The target was a RidA family protein from Streptomyces.

Target sequence: MSSDAVRRISSGGPYEDAIGYSRAVRLPNGLVLVSGCTAADGGGPYDQAVAAFGVAFDALAQAGLGPEHVVRTRMYITHARDVDDVGRAHKELFDAVRPAASMIIVSGFVDPGMVVEVEVEAFGPVGEESA

Starting binder: RRERVRLPPAEARVVERLARRSLRRKGVDIRSVSYRVLSTTASGRVRYALIQAGDELYLFLAILDRRGRVISNAAFRITREKAPKYR

The predicted pose of the binder on its target:
């Protein structure tokens, strides 16, 4: 029963109930989808990217996975001039993992103080734990 | 061009302690490990340790917040080809 079910992971954020989403979901086949992450620490694009991926890694840990299981990243930025800073964050975190990746310029985010949002998809065999 | 900054000794000990804990949780015998490099970028929020345990190589990553607190960390096995280059 439980191995055939989608597992939903909450981080306790206020928007999960307000909009009806989970921090992450783990599919029975071992795929984990992490919802878009931002980090409101007031830093610039590099700082925001690293912190946002940190939020994503915490969600992965609750699903029993780690950075080595990441197969896909998406980086949404509001300004083209921030590509190099966000790319540097991604390289520092993922150079040893090398996921499929996209960087996309968008008009903005729900929180106007954010200039970066990230998404992560990961894959790990059912029953495997890294955390 | 690969750049790194050596950590002050107190910071290096914190990183080493967290890396040992992460490796222990993965079942690695931490009594046999050696730490090859502890470094960070000049302006970065990411801390590294490259760790040798017998024939296996691990990368430890830690993410710092604005106050310098570790908010996320993990260790995982890598190949020598994928190891960060430090010079």
């Amino acid at each position: 029963m439980s191995s055939d079910a989608v597992r939903r992971i909450s981080s306790g954020g206020p928007y999960e109930d307000a909009i009806g989403y989970s921090r992450a979901v783990r599919l029975p086949n071992g795929l984990v989808l992490v919802s878009g992450c931002t980090a409101a620490d007031g830093g610039g694009p590099y700082d925001q990217a690293v912190a946002a991926f940190g939020v994503a890694f915490d969600a992965l840990a609750q699903a029993g996975l780690g950075p080595e299981h990441v197969v896909r990243t998406r980086m949404y930025i509001t300004h083209a001039r921030d590509v190099d800073d966000v790319g540097r964050a991604h390289k520092e975190l993922f150079d040893a993992v090398r996921p499929a990746a996209s960087m996309i310029i968008v008009s903005g985010f729900v929180d106007p103080g954010m200039v970066v949002e990230v998404e992560v998809e990961a894959f790990g065999p059912v029953g495997e734990e890294s955390a | 061009r690969r750049e790194r900054v050596r950590l002050p000794p107190a910071e290096a000990r914190v990183v080493e302690r967290l890396a040992r804990r992460s490796l222990r949780r993965k079942g690695v015998d931490i009594r046999s490990v050696s730490y090859r490099v502890l470094s960070t970028t000049a302006s970065g929020r990411v801390r590294y340790a490259l760790i040798q345990a017998g024939d296996e190589l691990y990368l430890f990553l830690a993410i710092l917040d604005r106050r310098g607190r570790v908010i996320s960390n993990a260790a995982f096995r890598i190949t020598r080809e994928k190891a960060p280059k430090y010079r």

Every structure and binding outcome here came from prediction, and none was measured.

The first design combined T41K, S43K and G44M, and it came out far behind the starting binder, our initial baseline, in the prediction. The binder's T41, on the first strand, had rested against the target's E92. Its S43 had grazed the target's Y46, and G44, in the following loop, had no steady partner. The new design could not be placed reliably on the target. Three long side chains may have crowded this edge, though none could be blamed individually.

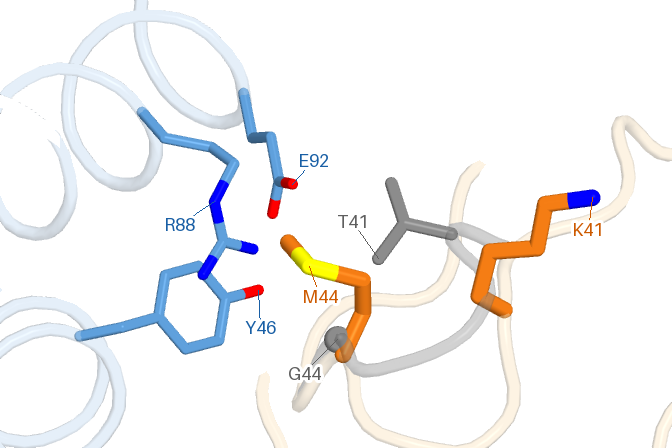
G44M and T41K, overlaid on the earlier pose near target Y46, R88 and E92, with old side chains gray, new ones orange and target residues blue. Throughout, dashed lines are the polar contacts of just the one model drawn; the description keeps to bonds found in a majority of the models.

With I30E, I63L and R66A, predicted affinity fell sharply. The binder's I30 sat in a loop without steady target contact. But I63, on the third strand, had packed against the target's hydrophobic V50, F57 and L93, and the loop residue R66 had lain against target D41 and hydrogen-bonded to its backbone. No dependable pose remained. Leucine branches differently from isoleucine, and alanine lacks arginine's reach, so either could have mattered.

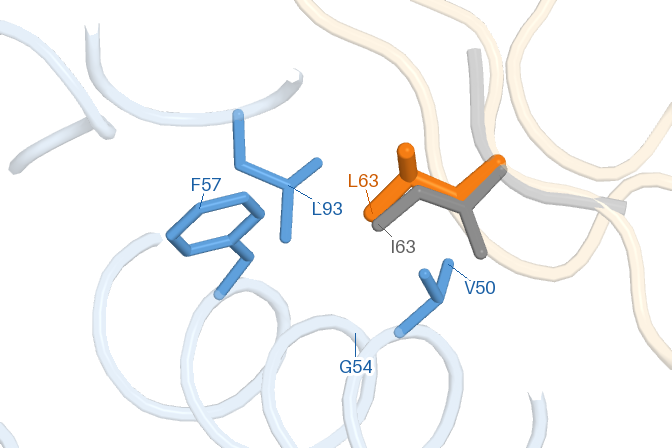
I63L, overlaid on the earlier pose beside target V50, G54, F57 and L93.

Next came Y48F, L59M and I63W, which landed far behind in the prediction. On the binder's second strand, Y48 had hydrogen-bonded to the backbone of target E92, and phenylalanine has no hydroxyl for that job. Binder L59 had only brushed target A96. Tryptophan may have been too bulky for the spot I63 filled against the target's V50, F57 and L93, but with the pose uncertain, that remained a guess.

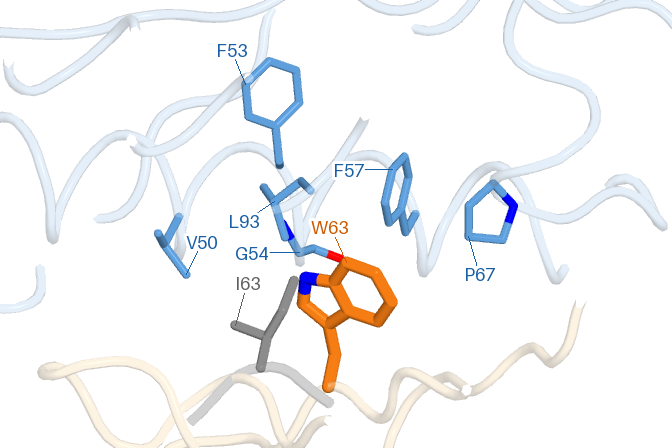
I63W among target V50, F53, F57 and L93.

R66P, on its own, sent predicted affinity steeply down. The binder no longer had a convincing placement. Proline cannot reproduce arginine's hydrogen bond to the backbone of target D41, and it also restricts the shape of the binder's loop. The position evidently mattered, through its contact, its conformation or both.

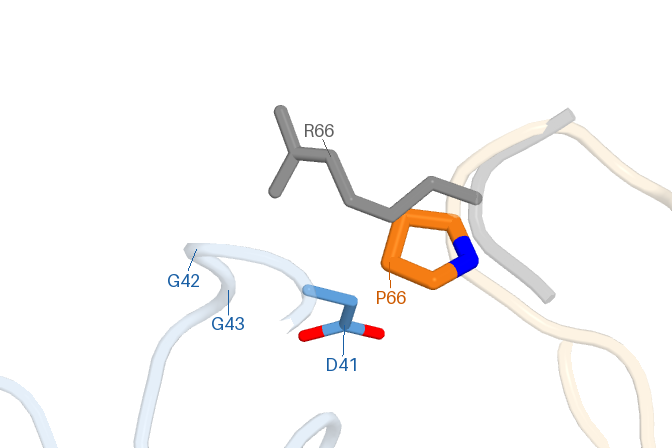
R66P, overlaid on the earlier pose next to target D41, G42 and G43.

A design carrying L61E, I71T and S72I came out well behind the baseline in the prediction. The binder's L61, on the third strand, had packed against target L93. On the fourth strand, I71 had skimmed target D58, and S72 had sat against target G54. No trustworthy pose emerged. A charge beside a leucine is usually costly, and the close approach to a helix glycine may have left little room for isoleucine.

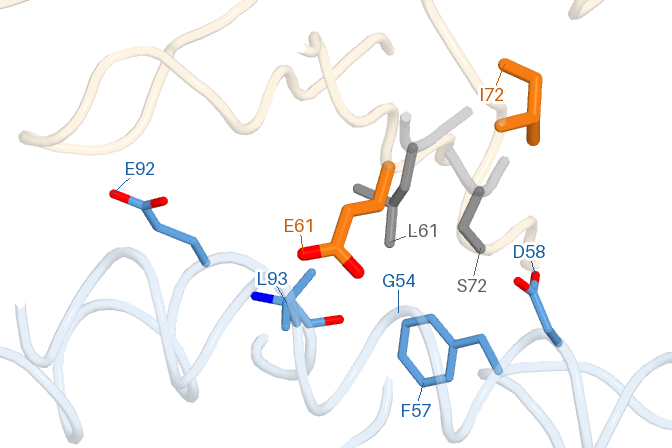
L61E and S72I, overlaid on the earlier pose near target G54, F57, D58 and L93.

For Y48N, I71R and F76N, the result was a large fall in predicted affinity. Besides altering the binder's light touch on target D58 and the tyrosine that reached the backbone of target E92, this design removed the ring of F76, on the fourth strand. That ring had covered the target's P67, E68 and V97. The pose was unresolved, plausibly because small, polar asparagines were poor stand-ins for the aromatic residues.

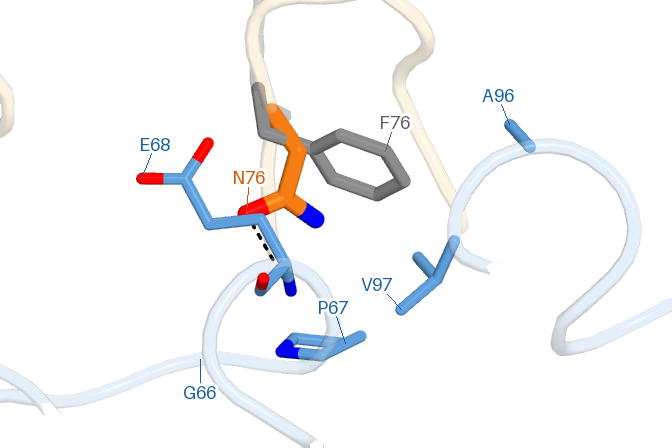
F76N beside target P67, E68, A96 and V97.

The single replacement D65N came out ahead in the prediction. The binder's D65, in the loop beside R66, had made no steady target contact, and N65 just grazed target D41. So faint a contact explained little. More likely, removing a negative charge near the target's aspartate eased repulsion while preserving the side chain's shape. This design became the baseline.

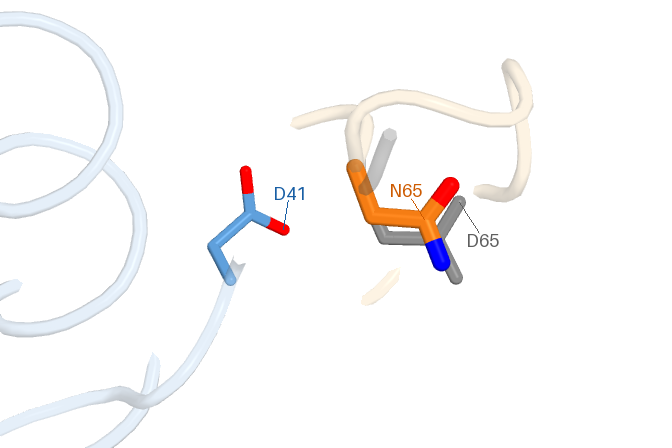
D65N near target D41.

On that background, V46L lowered predicted affinity greatly. The binder's V46, on the second strand, had packed against target L93, whereas leucine reached the target's V50 and E92 as well. Touching more of the target was therefore no guarantee of improvement. The contacts did not explain the loss, although valine's compact, beta-branched shape may have suited the strand better.

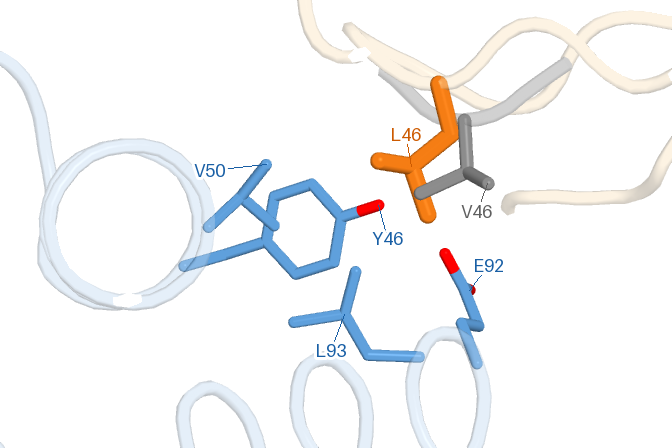
V46L among target Y46, V50, E92 and L93.

L59N finished far behind in the prediction. Both leucine and asparagine, at this position on the binder's third strand, only brushed target A96. Elsewhere, binder L61 gained packing against target F57, while K82, on the binder's second helix, lost its contact with target A96. Perhaps the leucine had helped hold that helix in place, a role that a polar side chain would fill poorly.

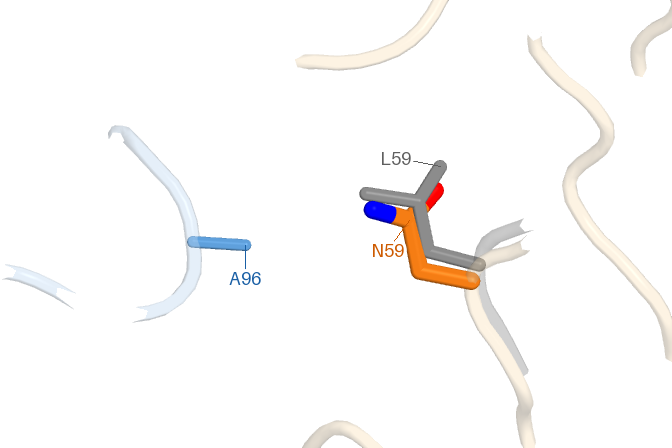
L59N near target A96.

When R21E, R24E and F60Y were made together, predicted affinity rose. Binder positions 21 and 24 lay on the first helix and position 60 on the third strand, and none touched the target steadily before or after. Elsewhere, binder R45 gained packing against target V50, and binder K82 came near the like-charged target R98. The benefit was presumably indirect, through charge or the binder's fold, and could not be assigned to one replacement. All three joined D65N in the new baseline.

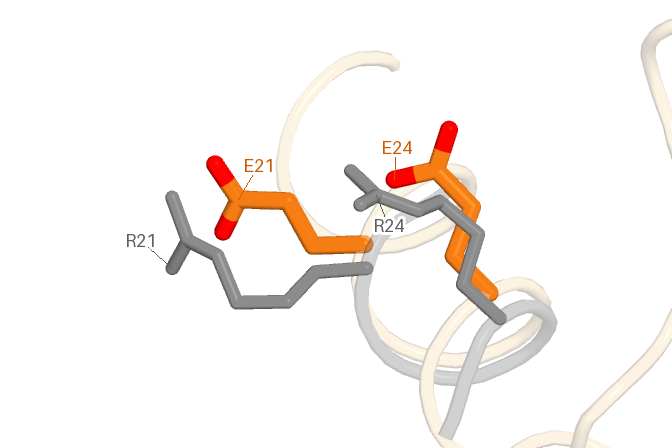
R21E and R24E, with no target residue close enough to be drawn.

The combination of K26E, V46T and F76M came out far behind in the prediction. The binder's K26, on the first helix, had formed a salt bridge with target E68, and glutamate, which would repel that partner, made no steady contact. Threonine lost the hold that binder V46 had on target E92 and L93. The binder adopted a different pose, with M76 against the target's G54, F57 and L93 instead of the P67, E68, A96 and V97 that F76 had covered. Losing several anchors at once probably let it move.

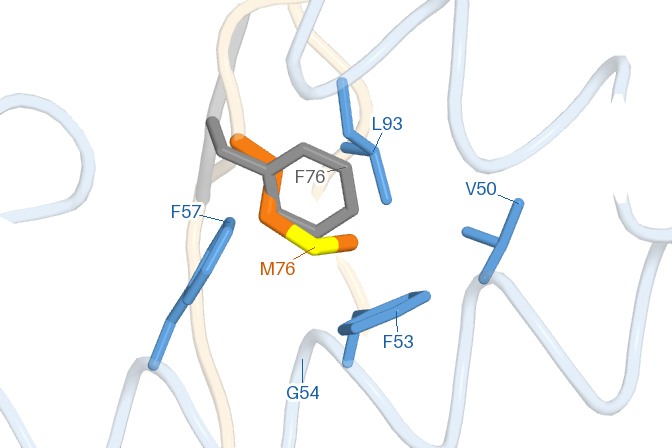
F76M beside target V50, G54, F57 and L93, with the old binder overlaid on the new pose.

Predicted affinity dropped heavily with R45Q, Y48E and Y86W. From its loop, the binder's R45 had made salt bridges to target D41 and D47, a backbone hydrogen bond to target Y46, and packing against that tyrosine and V50. Neutral glutamine merely rested on target D47. Binder E48 lost the hydrogen bond to the backbone of target E92, and W86, on the second helix, lost tyrosine's packing and hydrogen bond at target A96. Binder S72 also gave up a hydrogen bond to target D58. Some new packing elsewhere apparently could not offset these polar losses.

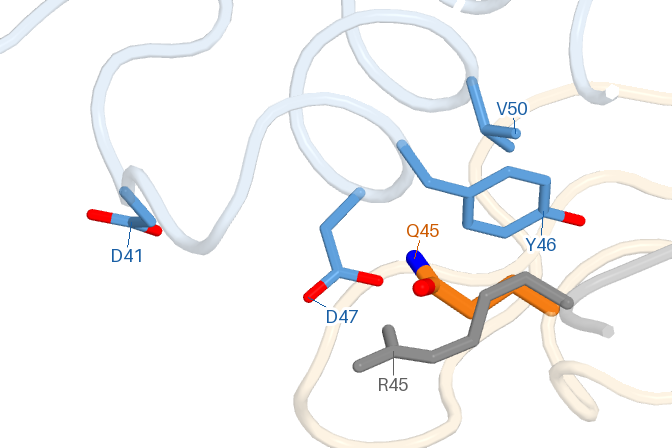
R45Q near target D41, Y46, D47 and V50.

F76Y alone put the design behind the baseline in the prediction. The binder's ring still lay against target P67, E68 and V97, but no longer against A96. Binder K85 lost its salt bridge to target D95, although both K82 and K85 also moved away from the like-charged target R98. The added hydroxyl may have fitted poorly on this largely nonpolar patch and nudged the binder's second helix.

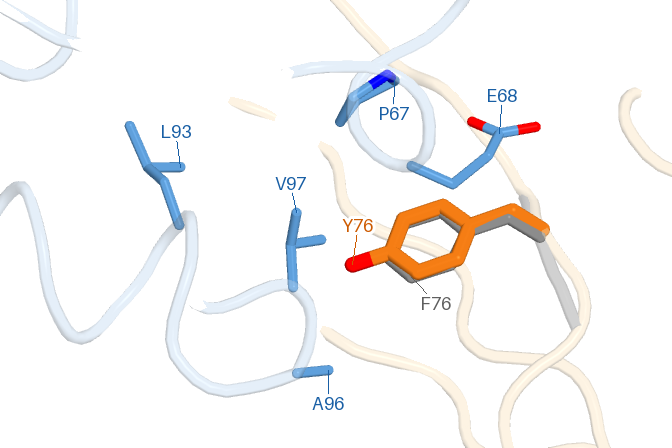
F76Y among target P67, E68, L93, A96 and V97.

With R4K, R66N and S72K, there was a steep fall in predicted affinity. The binder's R4, in a loop, had no steady target contact. R66 had engaged target D41 and G43, while S72 had nestled against target G54 and hydrogen-bonded to D58. No reliable pose was found. Lysine might seem a natural partner for that aspartate, but it may have been too long for the space.

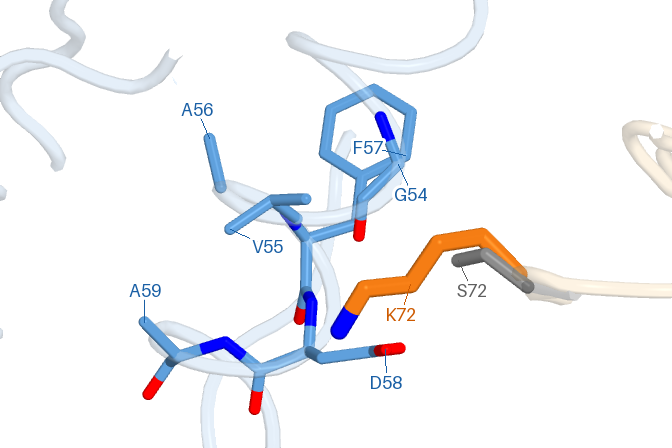
S72K, overlaid on the earlier pose along target G54, F57 and D58.

G44W trailed the baseline by a wide margin in the prediction. The binder's loop glycine had lightly touched target Y46 and E92. Tryptophan packed against that tyrosine, but binder K85 lost its salt bridge to target D95. The bulky ring may have disturbed the binder's seating, or the loop may have needed a backbone shape that glycine adopts easily.

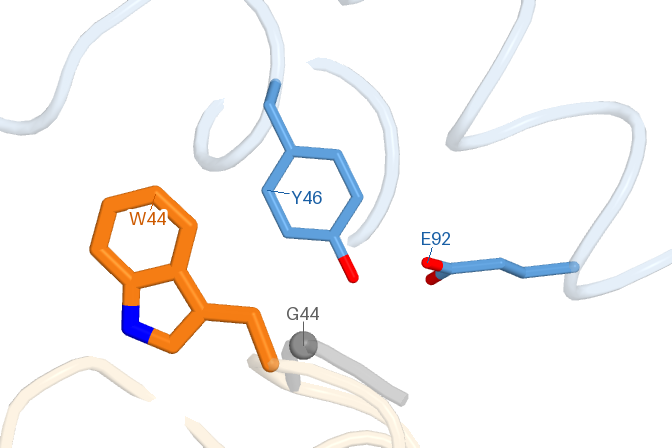
G44W beside target Y46 and E92.

G44P, F76Y and K82Y together lowered predicted affinity. Binder P44 packed against target Y46, and Y76 again missed target A96. Binder Y82 packed against target A96 and R98, removing a like-charge pairing but giving up lysine's hydrogen bond to the backbone of target D95. Binder S43 gained a hydrogen bond to target Y46, while binder V46 left target E92. Since F76Y alone had also fallen behind, the effects of the other replacements were unclear.

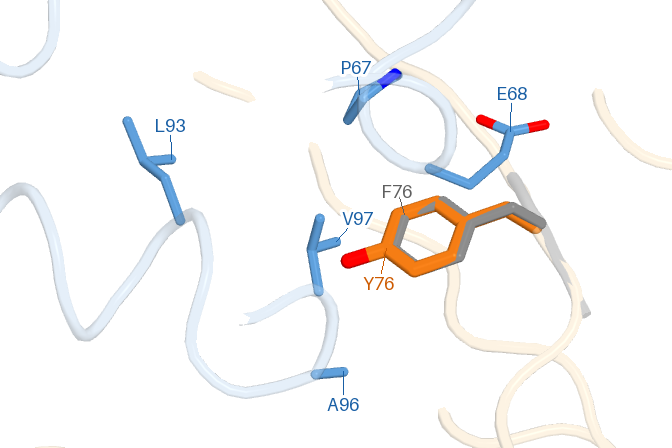
F76Y against target P67, E68, L93, A96 and V97.

The design with S43A, R66N and I78L ended up a long way behind in the prediction. Alanine kept the binder's packing against target E92 but lost serine's hydrogen bond. Binder N66 still hydrogen-bonded to target D41 but no longer touched G43, and loop position 78 only brushed target A96 either way. The pose shifted, parting binder R45 from target V50 and binder V46 from target E92. Keeping a bond to target D41 was apparently not enough.

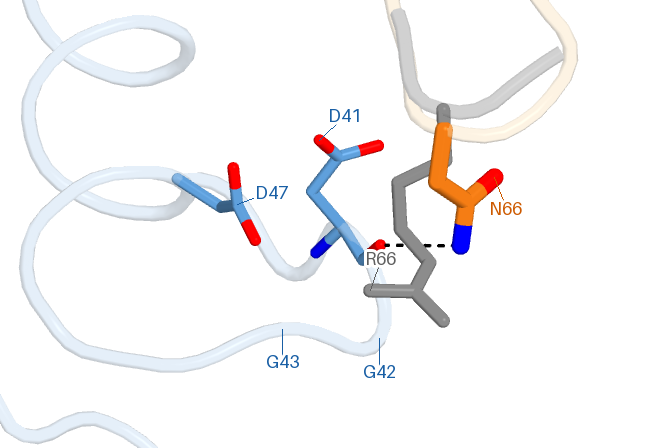
R66N near target D41, G42, G43 and D47.

K26H, S43R and S72Q brought a large drop in predicted affinity. The binder had no credible placement. Histidine, usually neutral, was unlikely to sustain the salt bridge from binder K26 to target E68. The other replacements put long side chains where the binder's serines had hydrogen-bonded to target E92 and D58, so crowding may have contributed.

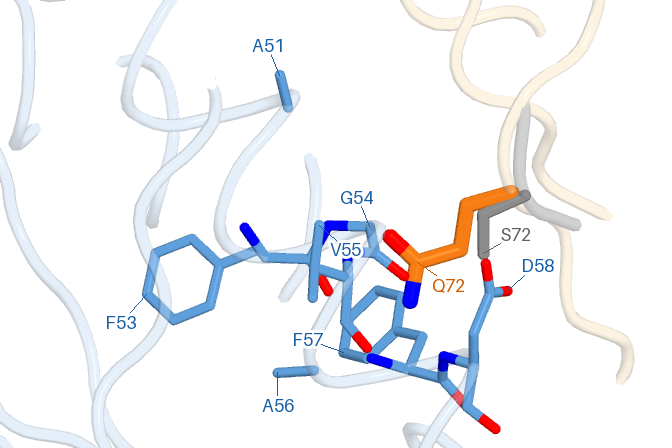
S72Q, overlaid on the earlier pose near target A51, G54, F57 and D58.

The best design overall carried D65N, R21E, R24E and F60Y. It came out far ahead of the starting binder in the prediction, with a confidently modelled interface.

Final binder: RRERVRLPPAEARVVERLARESLERKGVDIRSVSYRVLSTTASGRVRYALIQAGDELYLYLAILNRRGRVISNAAFRITREKAPKYR

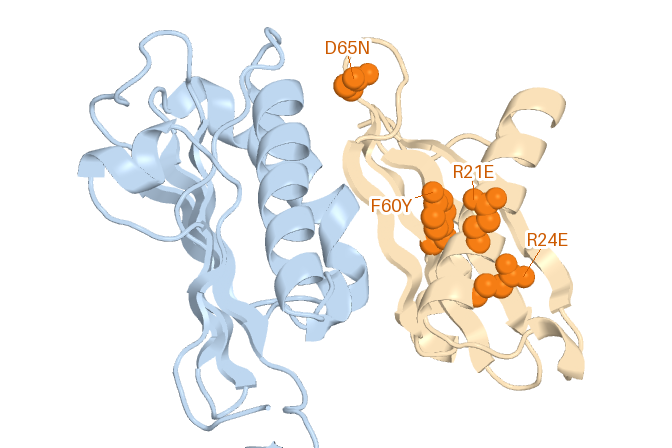
The final complex, with the target pale blue, the binder pale orange and side chains that differ from the start as orange spheres.

So what did this target want? The predictions favored a closely fitted hydrophobic center on the binder's strands: V46 against target L93, I63 against target V50, F57 and L93, and F76 over target P67, A96 and V97. Even leucine at binder position 46 or tyrosine at 76 lowered predicted affinity.

Around that center, the favored binder met the target's acidic residues with positive charges: K26 at target E68, R45 at target D41 and D47, and K85 at target D95. Binder R66, Y48 and Y86 hydrogen-bonded to the target's backbone, while the small S43 and S72 bonded to target E92 and D58. Many of these were changed only in combination, or not at all, so their individual importance remained uncertain.

The predictions argued against bulk at binder position 44, a polar asparagine at 59, proline at 66 and an acidic residue at 65, near target D41. They favored keeping the established contacts intact and making adjustments at the rim of the interface or away from it.